The binder covers a largely nonpolar stretch of β-strands on its target, a PPOX class probable F420-dependent enzyme from the Terrabacteria group, together with a neighbouring loop that exposes a proline and a phenylalanine.

Target sequence: MTEKATIPDEYKELLDAPVAILATNGPSGRPQVSAISFLYDAEDGLIKISLNDTRQKMKNLRRDPKCTLLIVDPQTPFRTLEIRADAEIQPDPDFSWCARIGQGKYNADFRVHDKPGETRSLVILHPKRVVGTDLRR

Starting minibinder, 69 residues: MSPLQEFLDFLEENMDSFSPSERMQMYAELRELFADDPDATEDEMERFVKIARAILEALEESEDGIFNN

Computed backbone of the complex, before any changes:
Amino acid sequence: MTEKATIPDEYKELLDAPVAILATNGPSGRPQVSAISFLYDAEDGLIKISLNDTRQKMKNLRRDPKCTLLIVDPQTPFRTLEIRADAEIQPDPDFSWCARIGQGKYNADFRVHDKPGETRSLVILHPKRVVGTDLRR
Amino acid sequence: MSPLQEFLDFLEENMDSFSPSERMQMYAELRELFADDPDATEDEMERFVKIARAILEALEESEDGIFNN
């Protein structure tokens, strides 16, 4: 039994995918899912997400940091990378991480969707279990 | 009729009546049925791909897509 939460080499290309699905624990304990943007930061090997502090998924993570990130191979839905993680939340008051992820990976300004005065935080995923699956193999 | 085929039939007829979160749960259930069925037919594999892509596309396009988080 391994407790090492490393991404298998054969699944690392999925980290370049534009979309991931984030599952968080809702107020009743029932999972809530949404499609999100993410960055795999090669400097520390951690997945980083910019979230508006008013979103339900942010409230969920502040209450319970356990979450799951799912990346589905854009070439085939049989192949997935699942990352079960604990979220670490850091304020992003100058929006530097929002810009680094949004403009850097997506050439997009995430803040066009924010109301004036709303803040963002950086969410860092600390992996606890990583499972790559290919149902065709 | 196999459990996989019954669930594919159900999803093809009913998916539009479920929320994106509910559809993702159904995608997970469908994957489990595939993992447990060593004899999945080529037709069932093609239907899986079509349904899975529809679920994922709907989730990606809801509420301004992946940038409105």

Binder helices 2 and 3 gather around target P77 and F78 and extend over target I21, V33 and V72. The binder's C-terminal loop runs along target A35, I36 and S37. All structures here are predicted, and the binding outcomes are computed from their interfaces rather than measured. Each mutant is made from the current lead, initially the starting design, and compared with it.

R31V/F48Y/V49F has a large loss as its predicted consequence for complex formation. In the current lead, R31 on helix 2 hydrogen-bonds to target T80 and the backbone of target P77 and F78, while F48 and V49 on helix 3 rest against the same two rings. Valine cannot make those side-chain bonds, and the larger helix 3 residues may crowd the loop. The mutant cannot be placed reliably on the target, and no single mutation can be blamed.

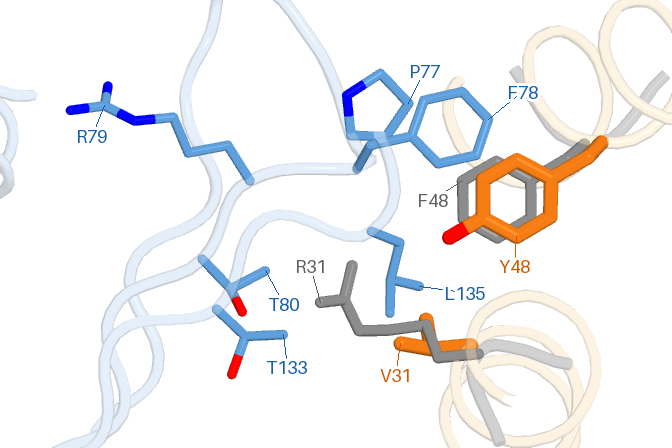
R31V and F48Y, overlaid on the earlier pose near target P77, F78 and T80, with old side chains gray, new ones orange and target residues blue. Throughout, dashed lines are the polar contacts of just the one model drawn; the text follows the consensus of the predictions, so the two can differ.

The binder bearing R31D/F48P/I66V is predicted to hold the target far less well than the current lead, and no dependable binding mode emerges. Aspartate replaces a long hydrogen-bond donor with a short acceptor, and proline probably distorts helix 3. Valine shortens loop residue I66, which lies against target V19, A35, I36 and Y106. Any of these may contribute.

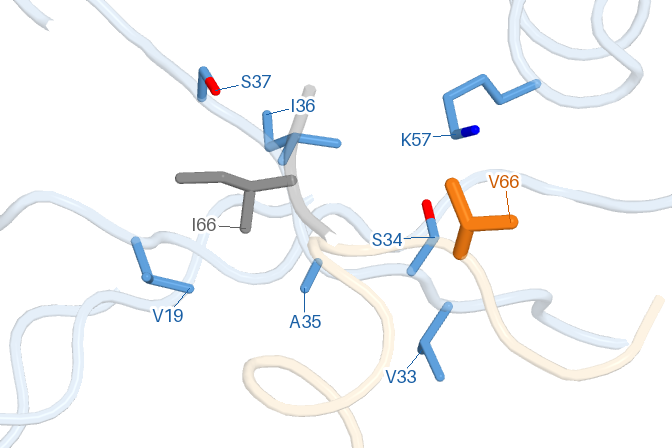
I66V, overlaid on the earlier pose beside target V19, A35, I36 and S37.

Introduced into the current lead, L59W produces a large loss in predicted binding. L59, on helix 3, sits against target strand residues I21, S34 and A35, whereas the tryptophan mutant has no well-defined placement. The likely reason is that a space suited to leucine cannot accommodate a rigid indole ring.

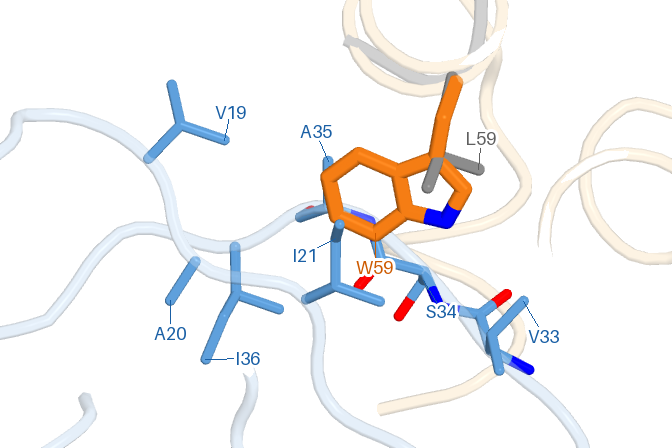
L59W, overlaid on the earlier pose among target I21, V33, S34 and A35.

S21V/R31I/F48Y may render the binder far less potent at binding the target, according to the prediction, which leaves the complex unresolved. Binder S21 on helix 2 only grazes target Q32 and V33 beforehand. Isoleucine removes the hydrogen-bonding group of R31, and tyrosine adds a hydroxyl near target P77 and F78. Repeated losses on replacing R31 suggest that it matters, although other mutations accompany it each time.

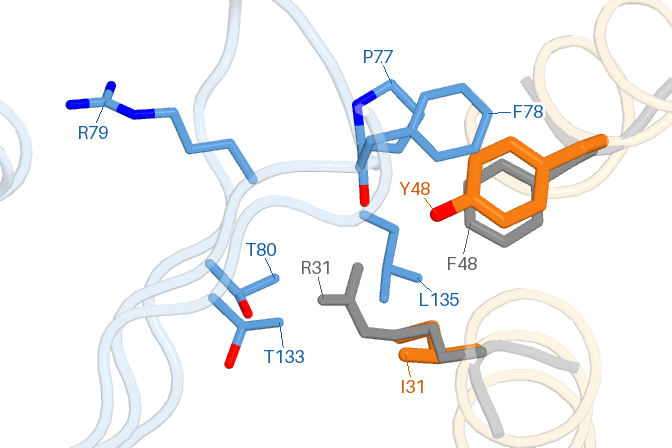
R31I and F48Y, overlaid on the earlier pose near target P77, F78, T80 and L135.

For V49D/D64T/I66V, the result is much weaker modelled binding. Binder D49 keeps only marginal contact with target P77 and F78, a nonpolar patch that probably disfavors a carboxylate. In the binder's loop, T64 gives up a faint contact with target H113, V66 moves to target F110, and F67 leaves target Y106, A108 and F110. New contacts from binder F34, D37 and M45 to target R137 evidently do not compensate.

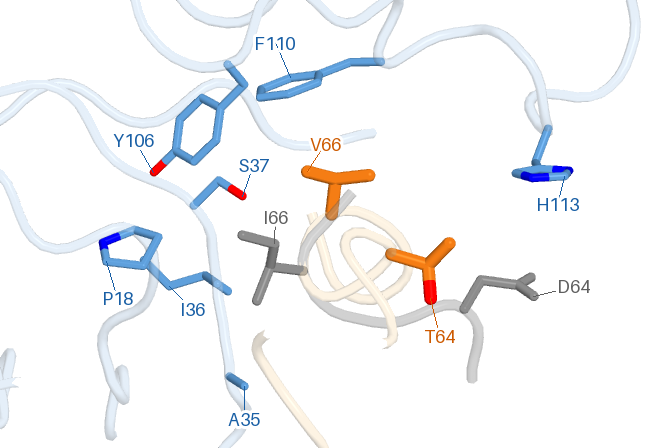
I66V and D64T with target A35, I36, Y106, F110 and H113.

The computed effect of R53K on complex formation is a loss. R53 on helix 3 hydrogen-bonds to the backbone of target Q75, while lysine merely brushes target P77. Because the charge is retained, the reach and shape of the arginine seem to matter more here than positive charge alone.

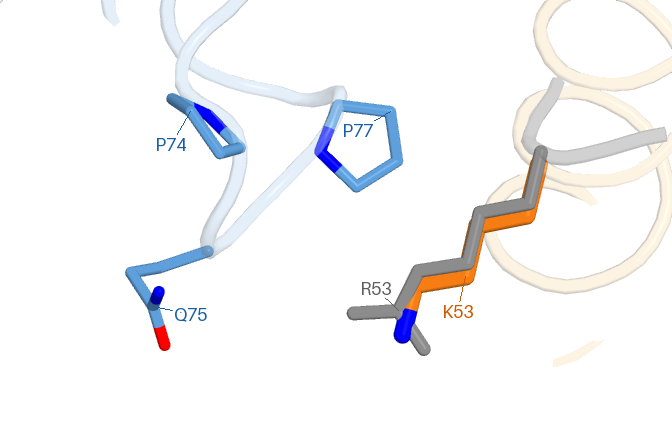
R53K beside target P74, Q75 and P77.

The binder carrying R53W/F67Q/N69Q is expected to adhere less well than the current lead. W53 spreads over target V72 and P74 through P77. Q69 lies against target I36, S37 and L51 and hydrogen-bonds to the backbone of target S37 and S50. Against these additions, Q67 abandons target Y106, A108 and F110, binder I66 loses a hydrogen bond to target S37, and binder N68 leaves target H113 and holds target R55 through its backbone instead of its side chain. This mutant alone cannot separate the effects.

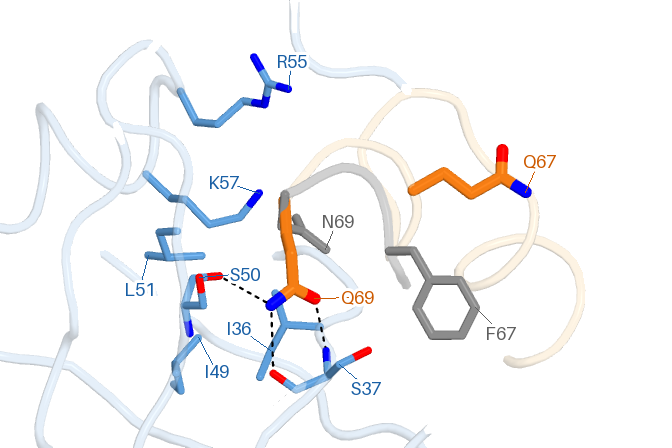
N69Q and F67Q with target I36, S37, S50, L51 and R55.

Placed alone in the current lead, R53W produces a gain in predicted binding. The hydrogen bond to target Q75 gives way to packing against target V72, P74, T76 and P77, suggesting that a broad ring suits this proline-rich loop. Binder F34, D37 and M45 also engage target R137. The preceding loss therefore appears to involve F67Q, N69Q or their combination with the tryptophan. R53W is carried forward.

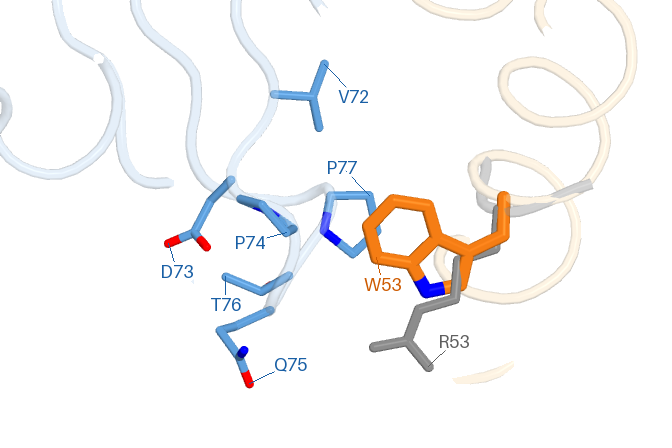
R53W with target V72, P74, T76 and P77.

A28L/D36Y may make the binder more potent than the current lead, as judged by predicted binding. Neither helix 2 position has a persistent target contact beforehand, and afterwards L28 only skims target L70, as Y36 does target L135. Elsewhere, binder S21 settles against target P31 and V33 and hydrogen-bonds to the backbone of the former. Binder M24 leaves target V33, while target F78 loses its packing with binder F34 and its hydrogen bond from binder R31. A small shift of the helix is plausible, but the contacts do not clearly explain the gain. Both mutations are kept.

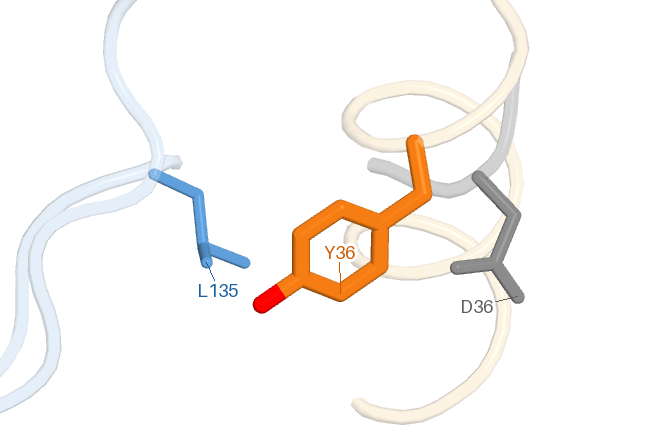
D36Y near target L135, with the old binder overlaid on the new pose.

With L28T/G65F/N69Y, the finding is far poorer predicted binding and no reliable complex. In the current lead, N69 fits against target I36 and L51 and pairs its backbone with that of target N52, while G65 lies at the edge of target A35. Aromatic rings at both positions may overfill the site or restrict the loop. Threonine is also less favorable than leucine within helix 2.

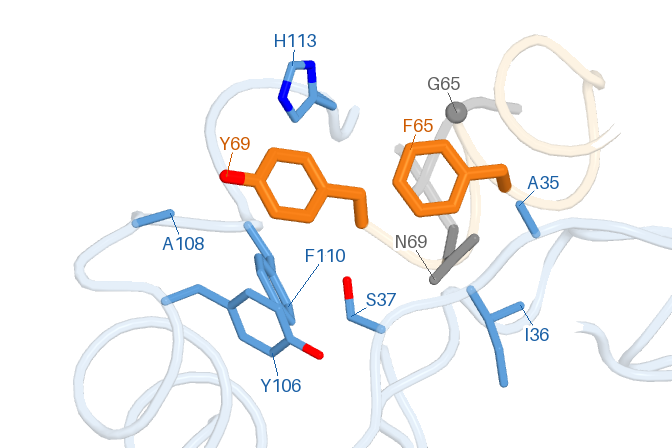
N69Y and G65F, overlaid on the earlier pose near target A35, I36, Y106 and F110.

For P20Q, the predicted consequence for complex formation is a loss. Both residues make only glancing contact with target V33, so the contacts offer no explanation. Proline may help to define the start of binder helix 2.

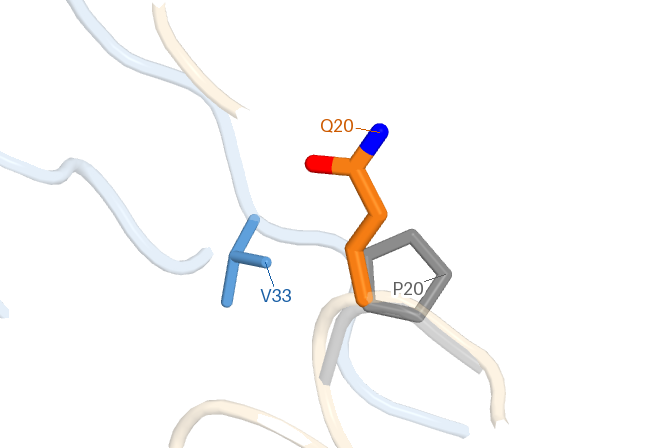
P20Q beside target V33.

The binder bearing Y27W is computed to grip the target far less well than the current lead. Y27 on helix 2 both rests on target P77 and hydrogen-bonds to its backbone. Tryptophan does neither and contacts target V72 instead, while binder F34 replaces binder A35 against target F78. This single mutation suggests that the site needs the ring and hydroxyl geometry of tyrosine more than extra aromatic surface.

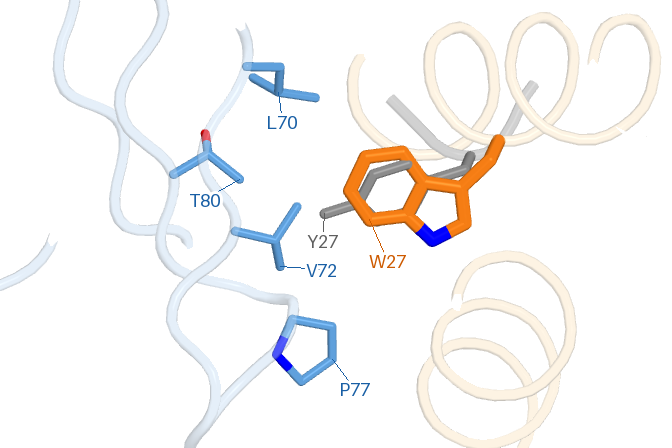
Y27W among target L70, V72, P77 and T80.

Introduced into the current lead, Y27L/A52Q causes a large drop in modelled binding, leaving the binder's position uncertain. Both original residues contact target P77. Leucine cannot supply the tyrosine's hydrogen bond, and glutamine may be too large where the alanine of helix 3 approaches the proline.

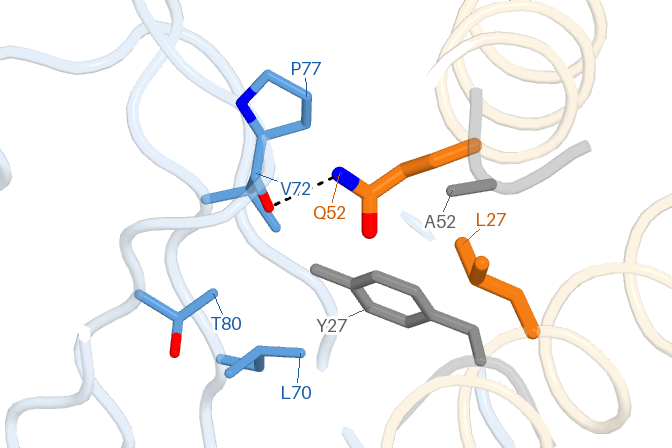
Y27L and A52Q with target L70, V72, P77 and T80.

N68Y may leave the binder far less potent than the current lead in predicted binding. Asparagine hydrogen-bonds to target R55 and contacts target H113. Tyrosine forfeits that bond, although it covers target D109, F110, V112 and H113 and its backbone bonds to target R120. Other contacts rearrange: binder F67 reaches target V19 and A35, while binder L56 and L59 leave target I21 and V33, respectively. The added packing may come at the expense of both the polar anchor and the seating of helix 3.

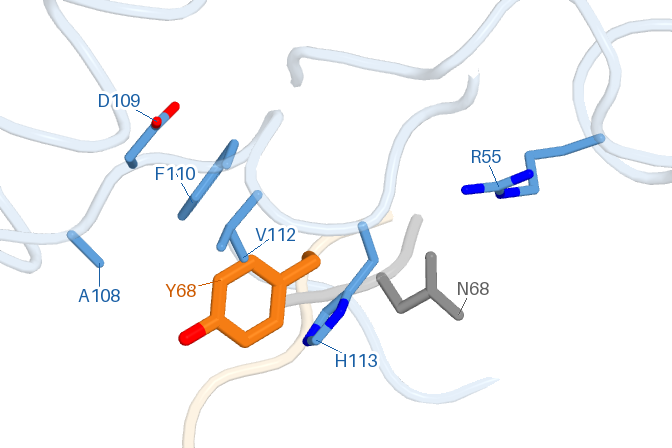
N68Y with target R55, D109, F110, V112 and H113.

In the case of L59P/N69F, expected binding is much weaker, and the mutant finds no convincing position on the target. Proline probably disrupts helix 3 where L59 now meets target I21 and V33. Phenylalanine puts a bulky ring at the binder's terminus, which previously lay against target I36 and L51. Their separate costs are unknown.

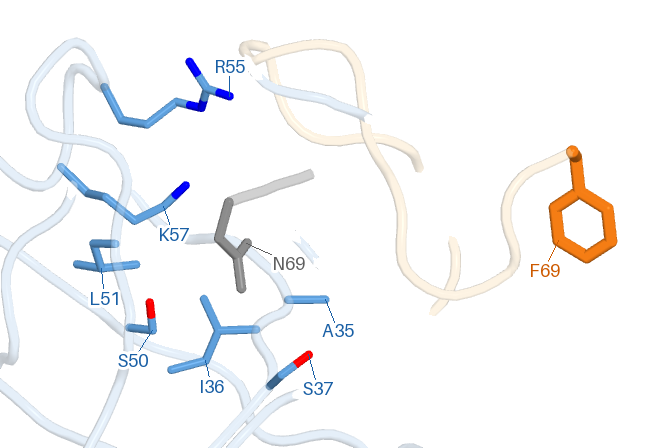
N69F, overlaid on the earlier pose near target I36, S37, S50 and L51.

The predicted effect of F34L/I66P/N69Q on complex formation is a gain. Q69 preserves the asparagine's contacts, adds packing on target S37, hydrogen-bonds to the backbone of target S37 and S50, and bonds through its own backbone to target R120. P66 stays on target A35 and I36 but gives up target V19 and S37, and L34 keeps the backbone bond to target R137. Binder D64 gains a backbone bond to target K57, while binder F67 leaves target Y106. A longer amide and a stiffer loop are plausible benefits, although neither is isolated and N69Q also occurs in an earlier losing mutant. All three mutations are retained.

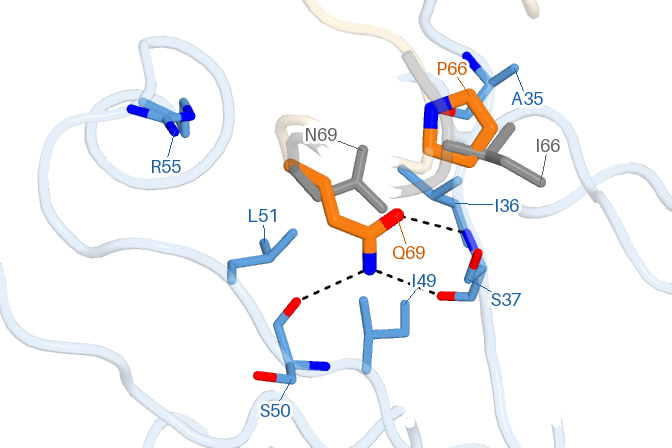
N69Q and I66P with target A35, I36, S37, S50 and L51.

The best design overall carries A28L/F34L/D36Y/R53W/I66P/N69Q. It is predicted to bind far better than the starting design, with a confidently modelled interface.

Final sequence: MSPLQEFLDFLEENMDSFSPSERMQMYLELRELLAYDPDATEDEMERFVKIAWAILEALEESEDGPFNQ

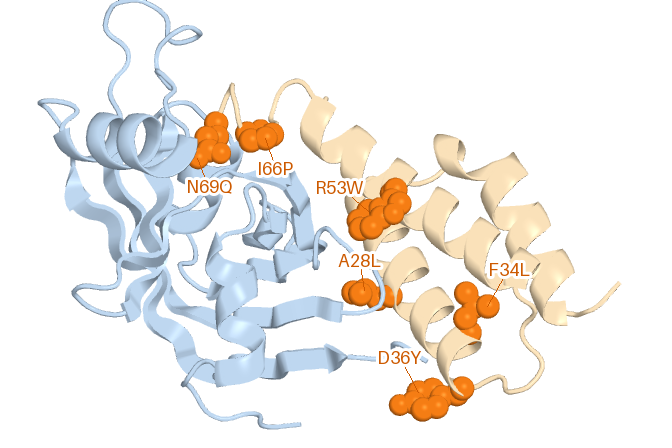
The whole final complex, with the target pale blue, the binder pale orange and side chains that differ from the start as orange spheres.

The predictions favor a binder that encloses target P77 and F78 with nonpolar side chains while hydrogen-bonding to the loop backbone. Binder Y27 and R31 supply the bonds, M45, F48, V49 and a small A52 supply the packing, and W53 extends it over target V72 and P74. Over the target strands, they favor aliphatic side chains such as binder M24, L56 and L59. In the binder's terminal loop, they favor amides, with N68 holding target R55 and Q69 reaching the backbone of target S37 and S50. Binder L28, L34, Y36, P66 and Q69 are supported only as parts of combinations.

Single mutations argue against tryptophan at binder positions 27 and 59, tyrosine at 68, lysine at 53 and glutamine at 20. With less certainty, the combined mutants argue against replacing binder R31, placing a charge at 49, putting proline within helix 3 or adding aromatic bulk at 65 and 69.